# Tuning a minibinder against a glutaredoxin domain

The starting design was an 82-residue minibinder that rested its second and third helices against a glutaredoxin domain-containing protein from Pentapetalae.

Target sequence: MDTITSMVAERPVVIFSRTSSCMSHSIKSLIRSYGANPTVYELDEVANGQAIERALVQHFQCQPSVPAVFIGQQFIGGADQVMSLQVQNQLVPRLIRANAIWVWNRT

Starting binder sequence: NYHLRQIEELIRKLKAVGEENQKVRVLLKLVKIFREVVKDFDRKAEEAGPSAKIIRKTRRFKEELDVFIEMFKRAIEALENQ

The two are predicted to dock like this:
Amino acid sequence: MDTITSMVAERPVVIFSRTSSCMSHSIKSLIRSYGANPTVYELDEVANGQAIERALVQHFQCQPSVPAVFIGQQFIGGADQVMSLQVQNQLVPRLIRANAIWVWNRT
Amino acid sequence: NYHLRQIEELIRKLKAVGEENQKVRVLLKLVKIFREVVKDFDRKAEEAGPSAKIIRKTRRFKEELDVFIEMFKRAIEALENQ
């Protein structure tokens, strides 16, 4: 099991980010605007950030390496993939399916 | 601010396509979030003051602004041609 797998385990939404990335900030804000509370790893502020970045590129073919978005422990992709899901109205359904957001009529 | 003017133009173009279009409303939400991210970054960079780290972070951020603005321009252009 690699580091990425353990970092996304049991967390509804995980975003690998960099504080210098406007795309990362925009994606975090979009997901938060739907009421989700993503777990965010700022790779330019964590000690092993470069190793995590290399693993994202190697294992998930992320270019650029951030943002890298996981919903329900499944790799969604970067900013363009999240934008595509939003345009298709599939982003919120994925957040609900992952229990990243709650609706009042759930039992 | 050059980038903020470009972002406001993206918003204007989206509204001109028509907010009755679902794809326009979806893109408009993201572009408005992007605008606030840019404003917030500028404010935080000003508050932190100049340092080599802040200067490098600001340069990288601005380079990504150009890329992200171009992505929006292409998406809006596709909507305009429908």
């Amino acid at each position: 099991m690699d580091t990425i797998t353990s970092m996304v385990a049991e967390r509804p939404v995980v975003i690998f980010s960099r504080t210098s990335s406007c795309m990362s900030h925009s994606i975090k804000s979009l997901i938060r605007s739907y009421g989700a509370n993503p777990t965010v790893y700022e790779l330019d502020e964590v000690a092993n950030g470069q190793a995590i970045e290399r693993a994202l590129v190697q294992h998930f073919q992320c270019q650029p390496s951030v943002p890298a978005v996981f919903i329900g422990q499944q790799f969604i992709g970067g900013a363009d993939q999240v934008m595509s899901l939003q345009v298709q109205n599939q982003l919120v359904p994925r957040l609900i399916r992952a229990n990243a957001i709650w609706v009042w009529n759930r039992t | 601010n050059y980038h903020l003017r470009q972002i406001e133009e993206l918003i204007r173009k989206l509204k001109a396509v028509g907010e009755e279009n679902q794809k326009v409303r979806v893109l408009l939400k993201l572009v408005k979030i992007f605008r606030e991210v840019v404003k917030d970054f500028d404010r935080k960079a000003e508050e932190a003051g100049p340092s080599a780290k802040i200067i490098r972070k600001t340069r990288r951020f601005k380079e990504e602004l150009d890329v992200f603005i171009e992505m929006f321009k292409r998406a809006i252009e596709a909507l305009e041609n429908q």

Binder helix 2 lay across the target's helical residues from C22 to Y34 and from M83 to V87. Helix 3 ran past the target's T19–S21 loop and over C22 and M23, toward D80 and M83. Every structure and binding effect described here came from computational prediction rather than measurement. Each substitution was made on the running best, initially the starting design.

## 1. E to K at position 64

Binder E64, in helix 3, hydrogen-bonded to target S21 and the backbone of C22. With lysine, predicted binding was far weaker. The model could not place the binder reliably, perhaps because lysine's positive side chain cannot accept hydrogen bonds as a carboxylate does.

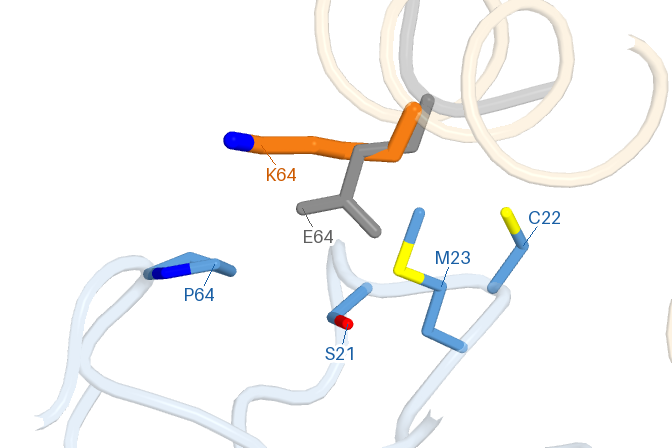
E (gray) to K (orange) at position 64, overlaid on the earlier pose, with target S21, C22, M23 and P64 in blue. In every panel, a dashed line is a polar contact in that particular model; a bond that most other predictions lack is treated as absent in the text.

## 2. L to I at position 30

The binder's L30, in helix 2, lay against the target's L30 and M83. The isoleucine design ranked worse than the running best. Its placement was uncertain, though branching nearer the backbone may have suited this hydrophobic patch less well.

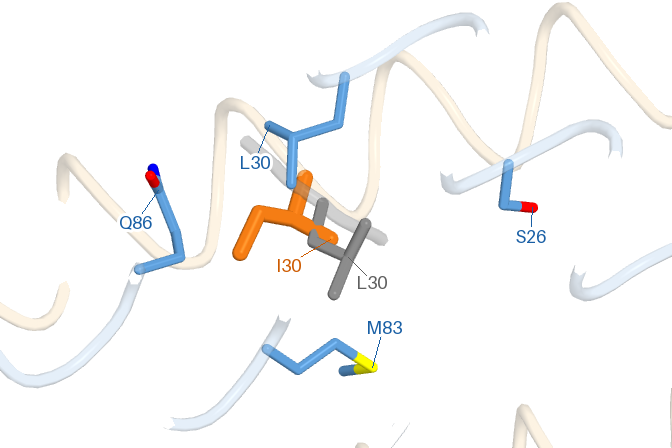
L to I at binder position 30, with target S26, L30, M83 and Q86.

## 3. E to D at position 64

This substitution shortened the acidic side chain that bonded to target S21 and C22. The design outperformed the start by a wide margin in silico and became the running best.

Binder D64 kept those bonds, added one to the backbone of target M23, and nestled against S21, C22 and M23. Binder V37 also gained contact with target C22. Backbone NH groups are often exposed where a helix begins, as the target's did here, and the shorter carboxylate probably met them at a better distance.

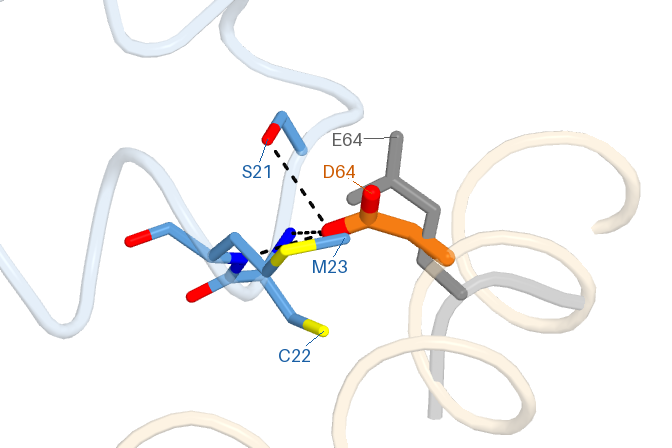
E to D at position 64, beside target S21, C22 and M23.

## 4. F to W at position 68

Binder F68, in helix 3, touched target C22, M23, S26 and M83. Tryptophan ranked far worse. It reached target A79 and kept M23 and M83 but left C22 and S26, while binder L27, V37 and F61 also lost contacts. The larger ring may have shifted both helices.

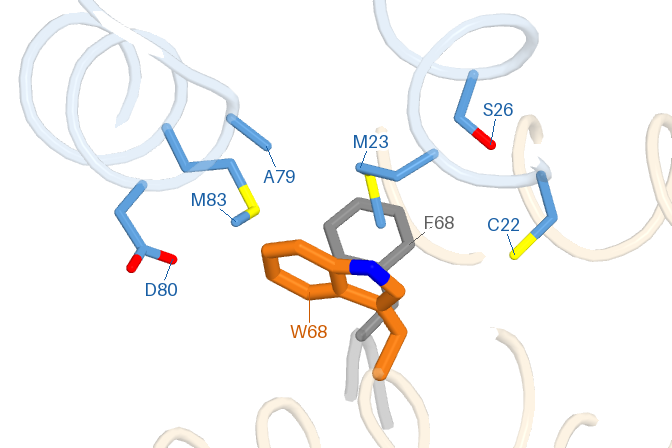
F to W at position 68, among target C22, M23, S26, A79 and M83.

## 5. M to W at position 71

Further along helix 3, M71 covered target M23, A79, D80 and M83. Predicted binding became much weaker with tryptophan. The ring touched only target M83, and the losses elsewhere included binder D64's hydrogen bond to target S21. A rigid ring apparently could not follow the surface as flexible methionine had.

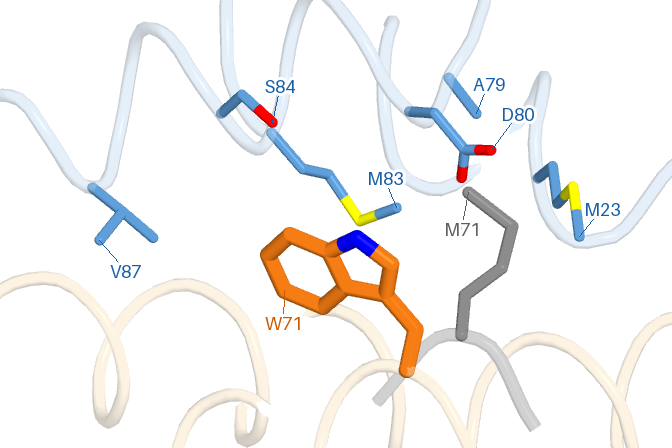
M to W at position 71, near target M23, A79, D80 and M83.

## 6. D to L at position 64

Binder D64 bonded to target S21 and the backbone of C22 and M23. Leucine, similar in shape but nonpolar, greatly underperformed it in silico. No dependable arrangement of the complex emerged, consistent with a need for hydrogen-bond acceptors here.

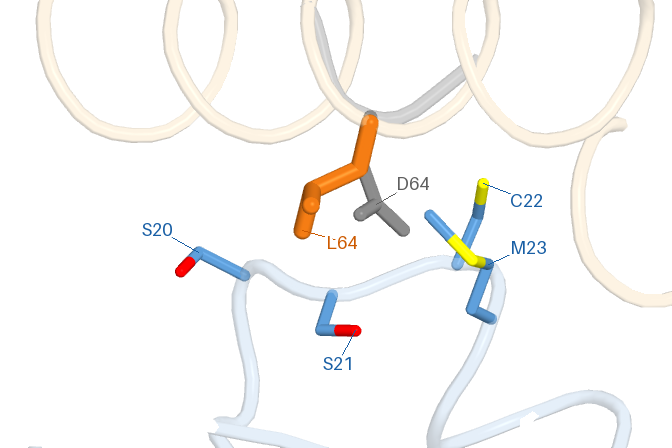
D to L at position 64, overlaid on the earlier pose, with target S20 through M23.

## 7. F to M at position 68

A flexible chain replaced the binder ring that spanned target C22, M23, S26 and M83. This design ranked far below the running best. M68 retained only target M23, and although binder L30 gained target Q86, binder L27, V37 and F61 lost contacts. Methionine likely lacked the breadth to fill the site.

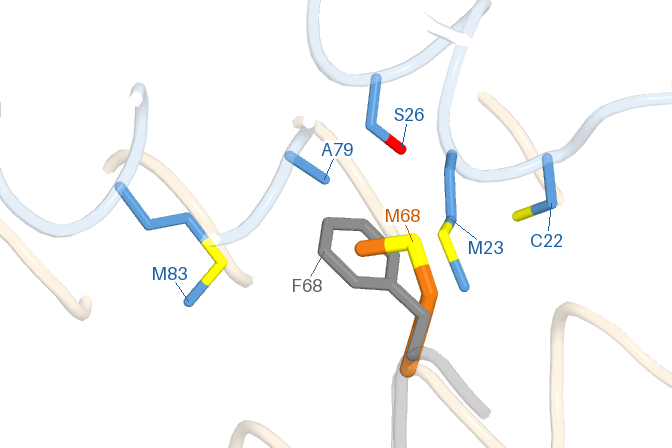
F to M at position 68, with target C22, M23, S26, A79 and M83.

## 8. R to T at position 60

Binder R60, in helix 3, only grazed target S20, and in the starting design it had sat near the target's similarly charged R18. Threonine made predicted binding far weaker. It rested on target S20, but binder F61 lost that residue and binder F68 lost target C22. Simply removing the positive charge seemed insufficient.

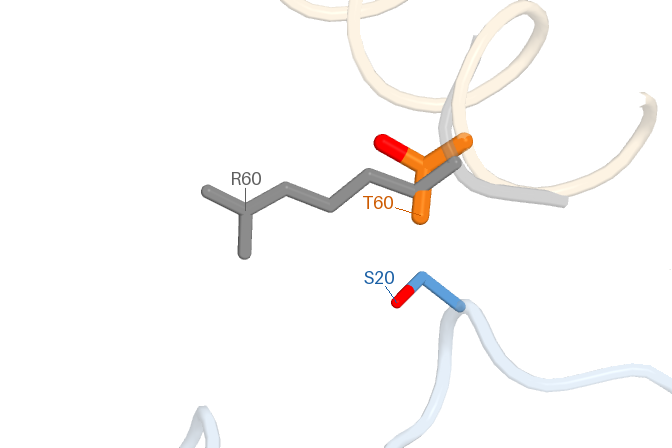
R to T at position 60, next to target S20.

## 9. K to F at position 23

In helix 2, binder K23 leaned on target V87. The phenylalanine design underperformed heavily in silico. It yielded no trustworthy pose, so contacts could not explain the result.

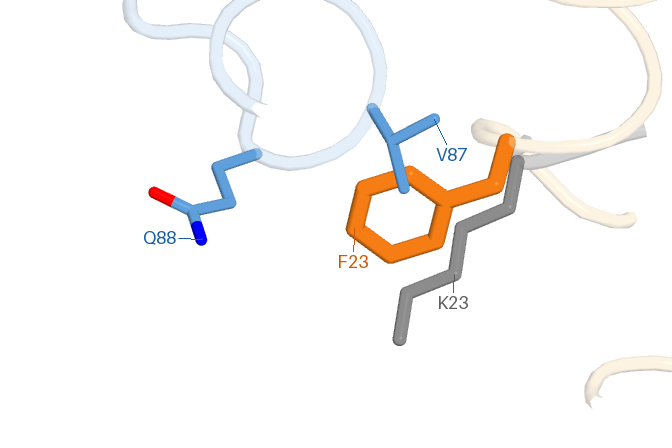
K to F at position 23, overlaid on the earlier pose, with target V87 and Q88.

## 10. R to K at position 60

Lysine preserved the charge of binder R60, which brushed target S20. The design ranked much worse. K60 settled against target S20 while binder F61 lost touch with it, a small rearrangement that did not readily explain so large a drop.

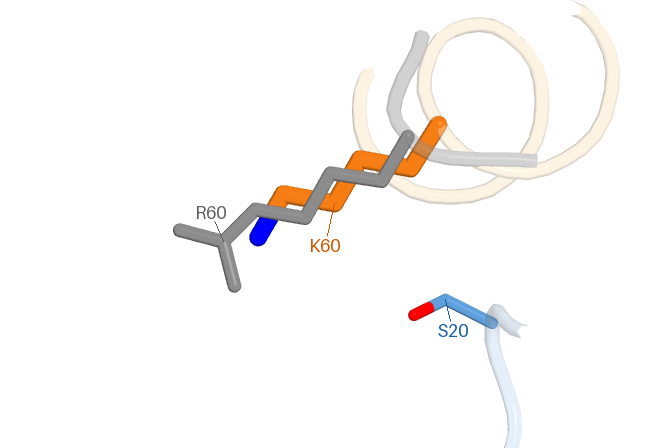
R to K at position 60, beside target S20.

## 11. R to E at position 60

Glutamate reversed the charge of binder R60, at the edge of target S20. Predicted binding was stronger, and E60 joined D64 in the running best.

Binder E60 both touched target S20 and hydrogen-bonded to it. Binder F61 lost its packing against S20, as it had with threonine and lysine, so that loss did not distinguish the outcomes. The gain more plausibly came from the new bond, perhaps helped by a negative charge near target R18.

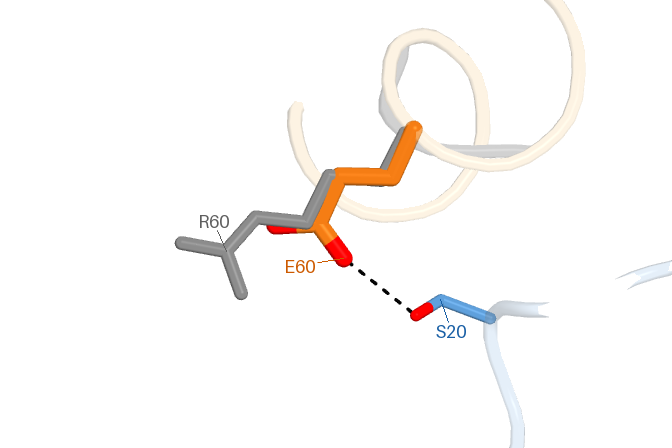
R to E at position 60, with target S20.

## 12. D to Q at position 64

A longer, neutral amide replaced the binder carboxylate that held target S21, C22 and M23. It ranked far worse, and the model left the binder's position in doubt. Since glutamine can form hydrogen bonds, the site probably favored negative charge and short reach as well as polarity.

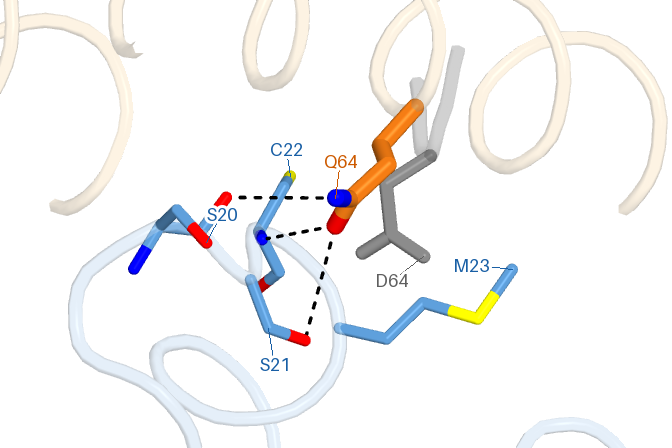
D to Q at position 64, near target S20, S21, C22 and M23.

## 13. L to Y at position 65

Binder L65, in helix 3, contacted target C22. Tyrosine left predicted binding about the same and was not carried forward. It only skimmed target C22, and binder F61 lost target S21, suggesting that close packing at position 65 contributed little.

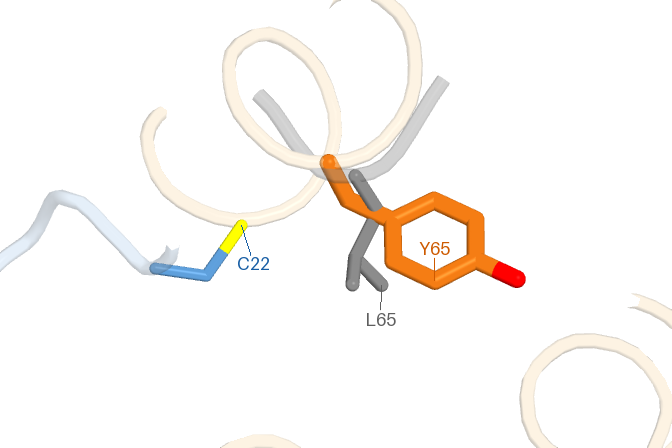
L to Y at position 65, beside target C22.

## 14. F to M at position 68, alongside E60

With E60 now in the binder, F68 still touched target C22, M23, S26 and M83. Methionine again underperformed by a large margin in silico. This time it kept target C22 as well as M23, but it missed S26 and M83, and binder L27 also lost M83. Reaching across the whole patch appeared to matter more than holding C22.

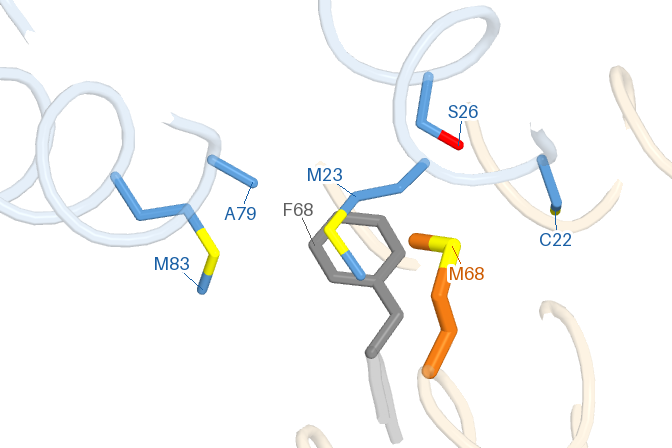
F to M at position 68, among target C22, M23, S26, A79 and M83.

## 15. V to S at position 37

Binder V37, in helix 2, sat against target C22 and H25. Predicted binding was far weaker with serine. It made only glancing contact with target H25, S26 and S29. Elsewhere, binder V26, L27 and K57 lost contacts while binder L30 and M71 gained some. A small polar group was probably a poor replacement for valine's hydrophobic bulk.

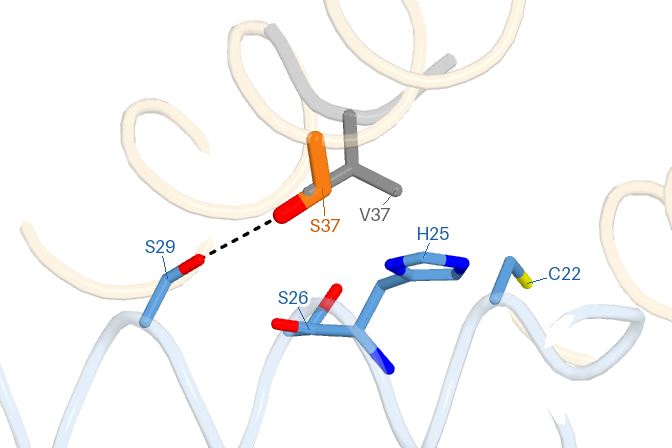
V to S at position 37, with target C22, H25, S26 and S29.

## 16. L to A at position 65

Alanine trimmed the binder leucine that touched target C22 down to a methyl group. The design ranked better and became the running best. A65 scarcely reached target C22, and binder V26 lost its backbone hydrogen bond to target Q86, so the contacts did not explain the gain. Alanine's preference for helices may have contributed.

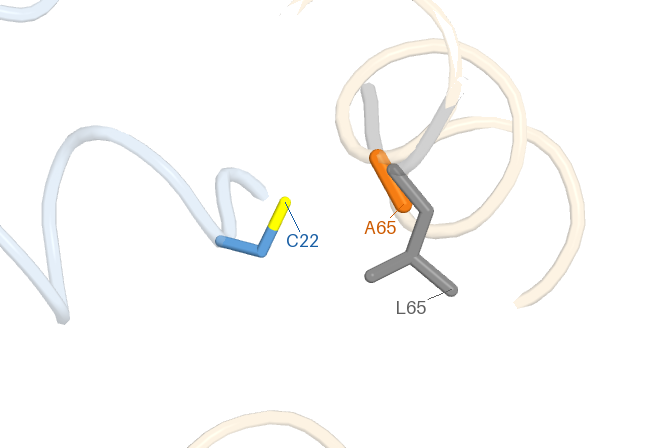
L to A at position 65, next to target C22.

## The resulting design

The best design overall carried E to D at position 64, R to E at position 60 and L to A at position 65. It ranked far better than the start, and its interface was predicted with confidence.

Final binder sequence: NYHLRQIEELIRKLKAVGEENQKVRVLLKLVKIFREVVKDFDRKAEEAGPSAKIIRKTREFKEDADVFIEMFKRAIEALENQ

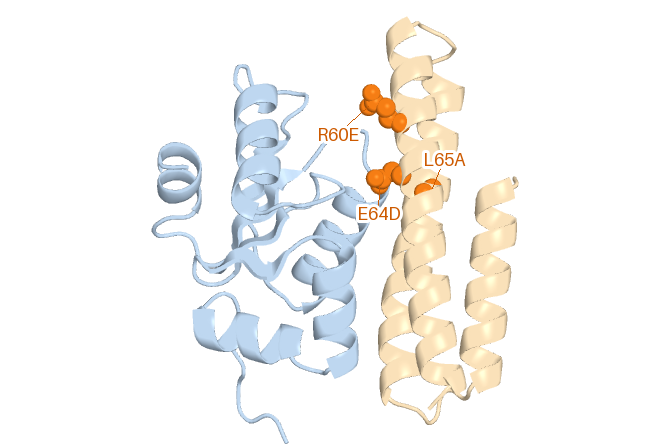
The whole final complex, with the target pale blue, the binder pale orange and the side chains that differ from the start as orange spheres.

## What this target wants from a binder

The predictions favored acidic binder side chains where the target's loop entered a helix: a short aspartate at position 64 for target S21 and the C22–M23 backbone, and a glutamate at position 60 for target S20. Nearby, binder position 65 needed no bulk, and alanine ranked best of the residues tried.

They also favored hydrophobic side chains of particular shapes: binder F68 across target M23, S26 and M83, binder M71 along target M23, A79 and D80, binder V37 on target C22 and H25, and binder L30 against target L30 and M83.

In the binder, the predictions argued against lysine, leucine or glutamine at 64, lysine or threonine at 60, tryptophan at 68 or 71, methionine at 68, serine at 37, isoleucine at 30 and phenylalanine at 23.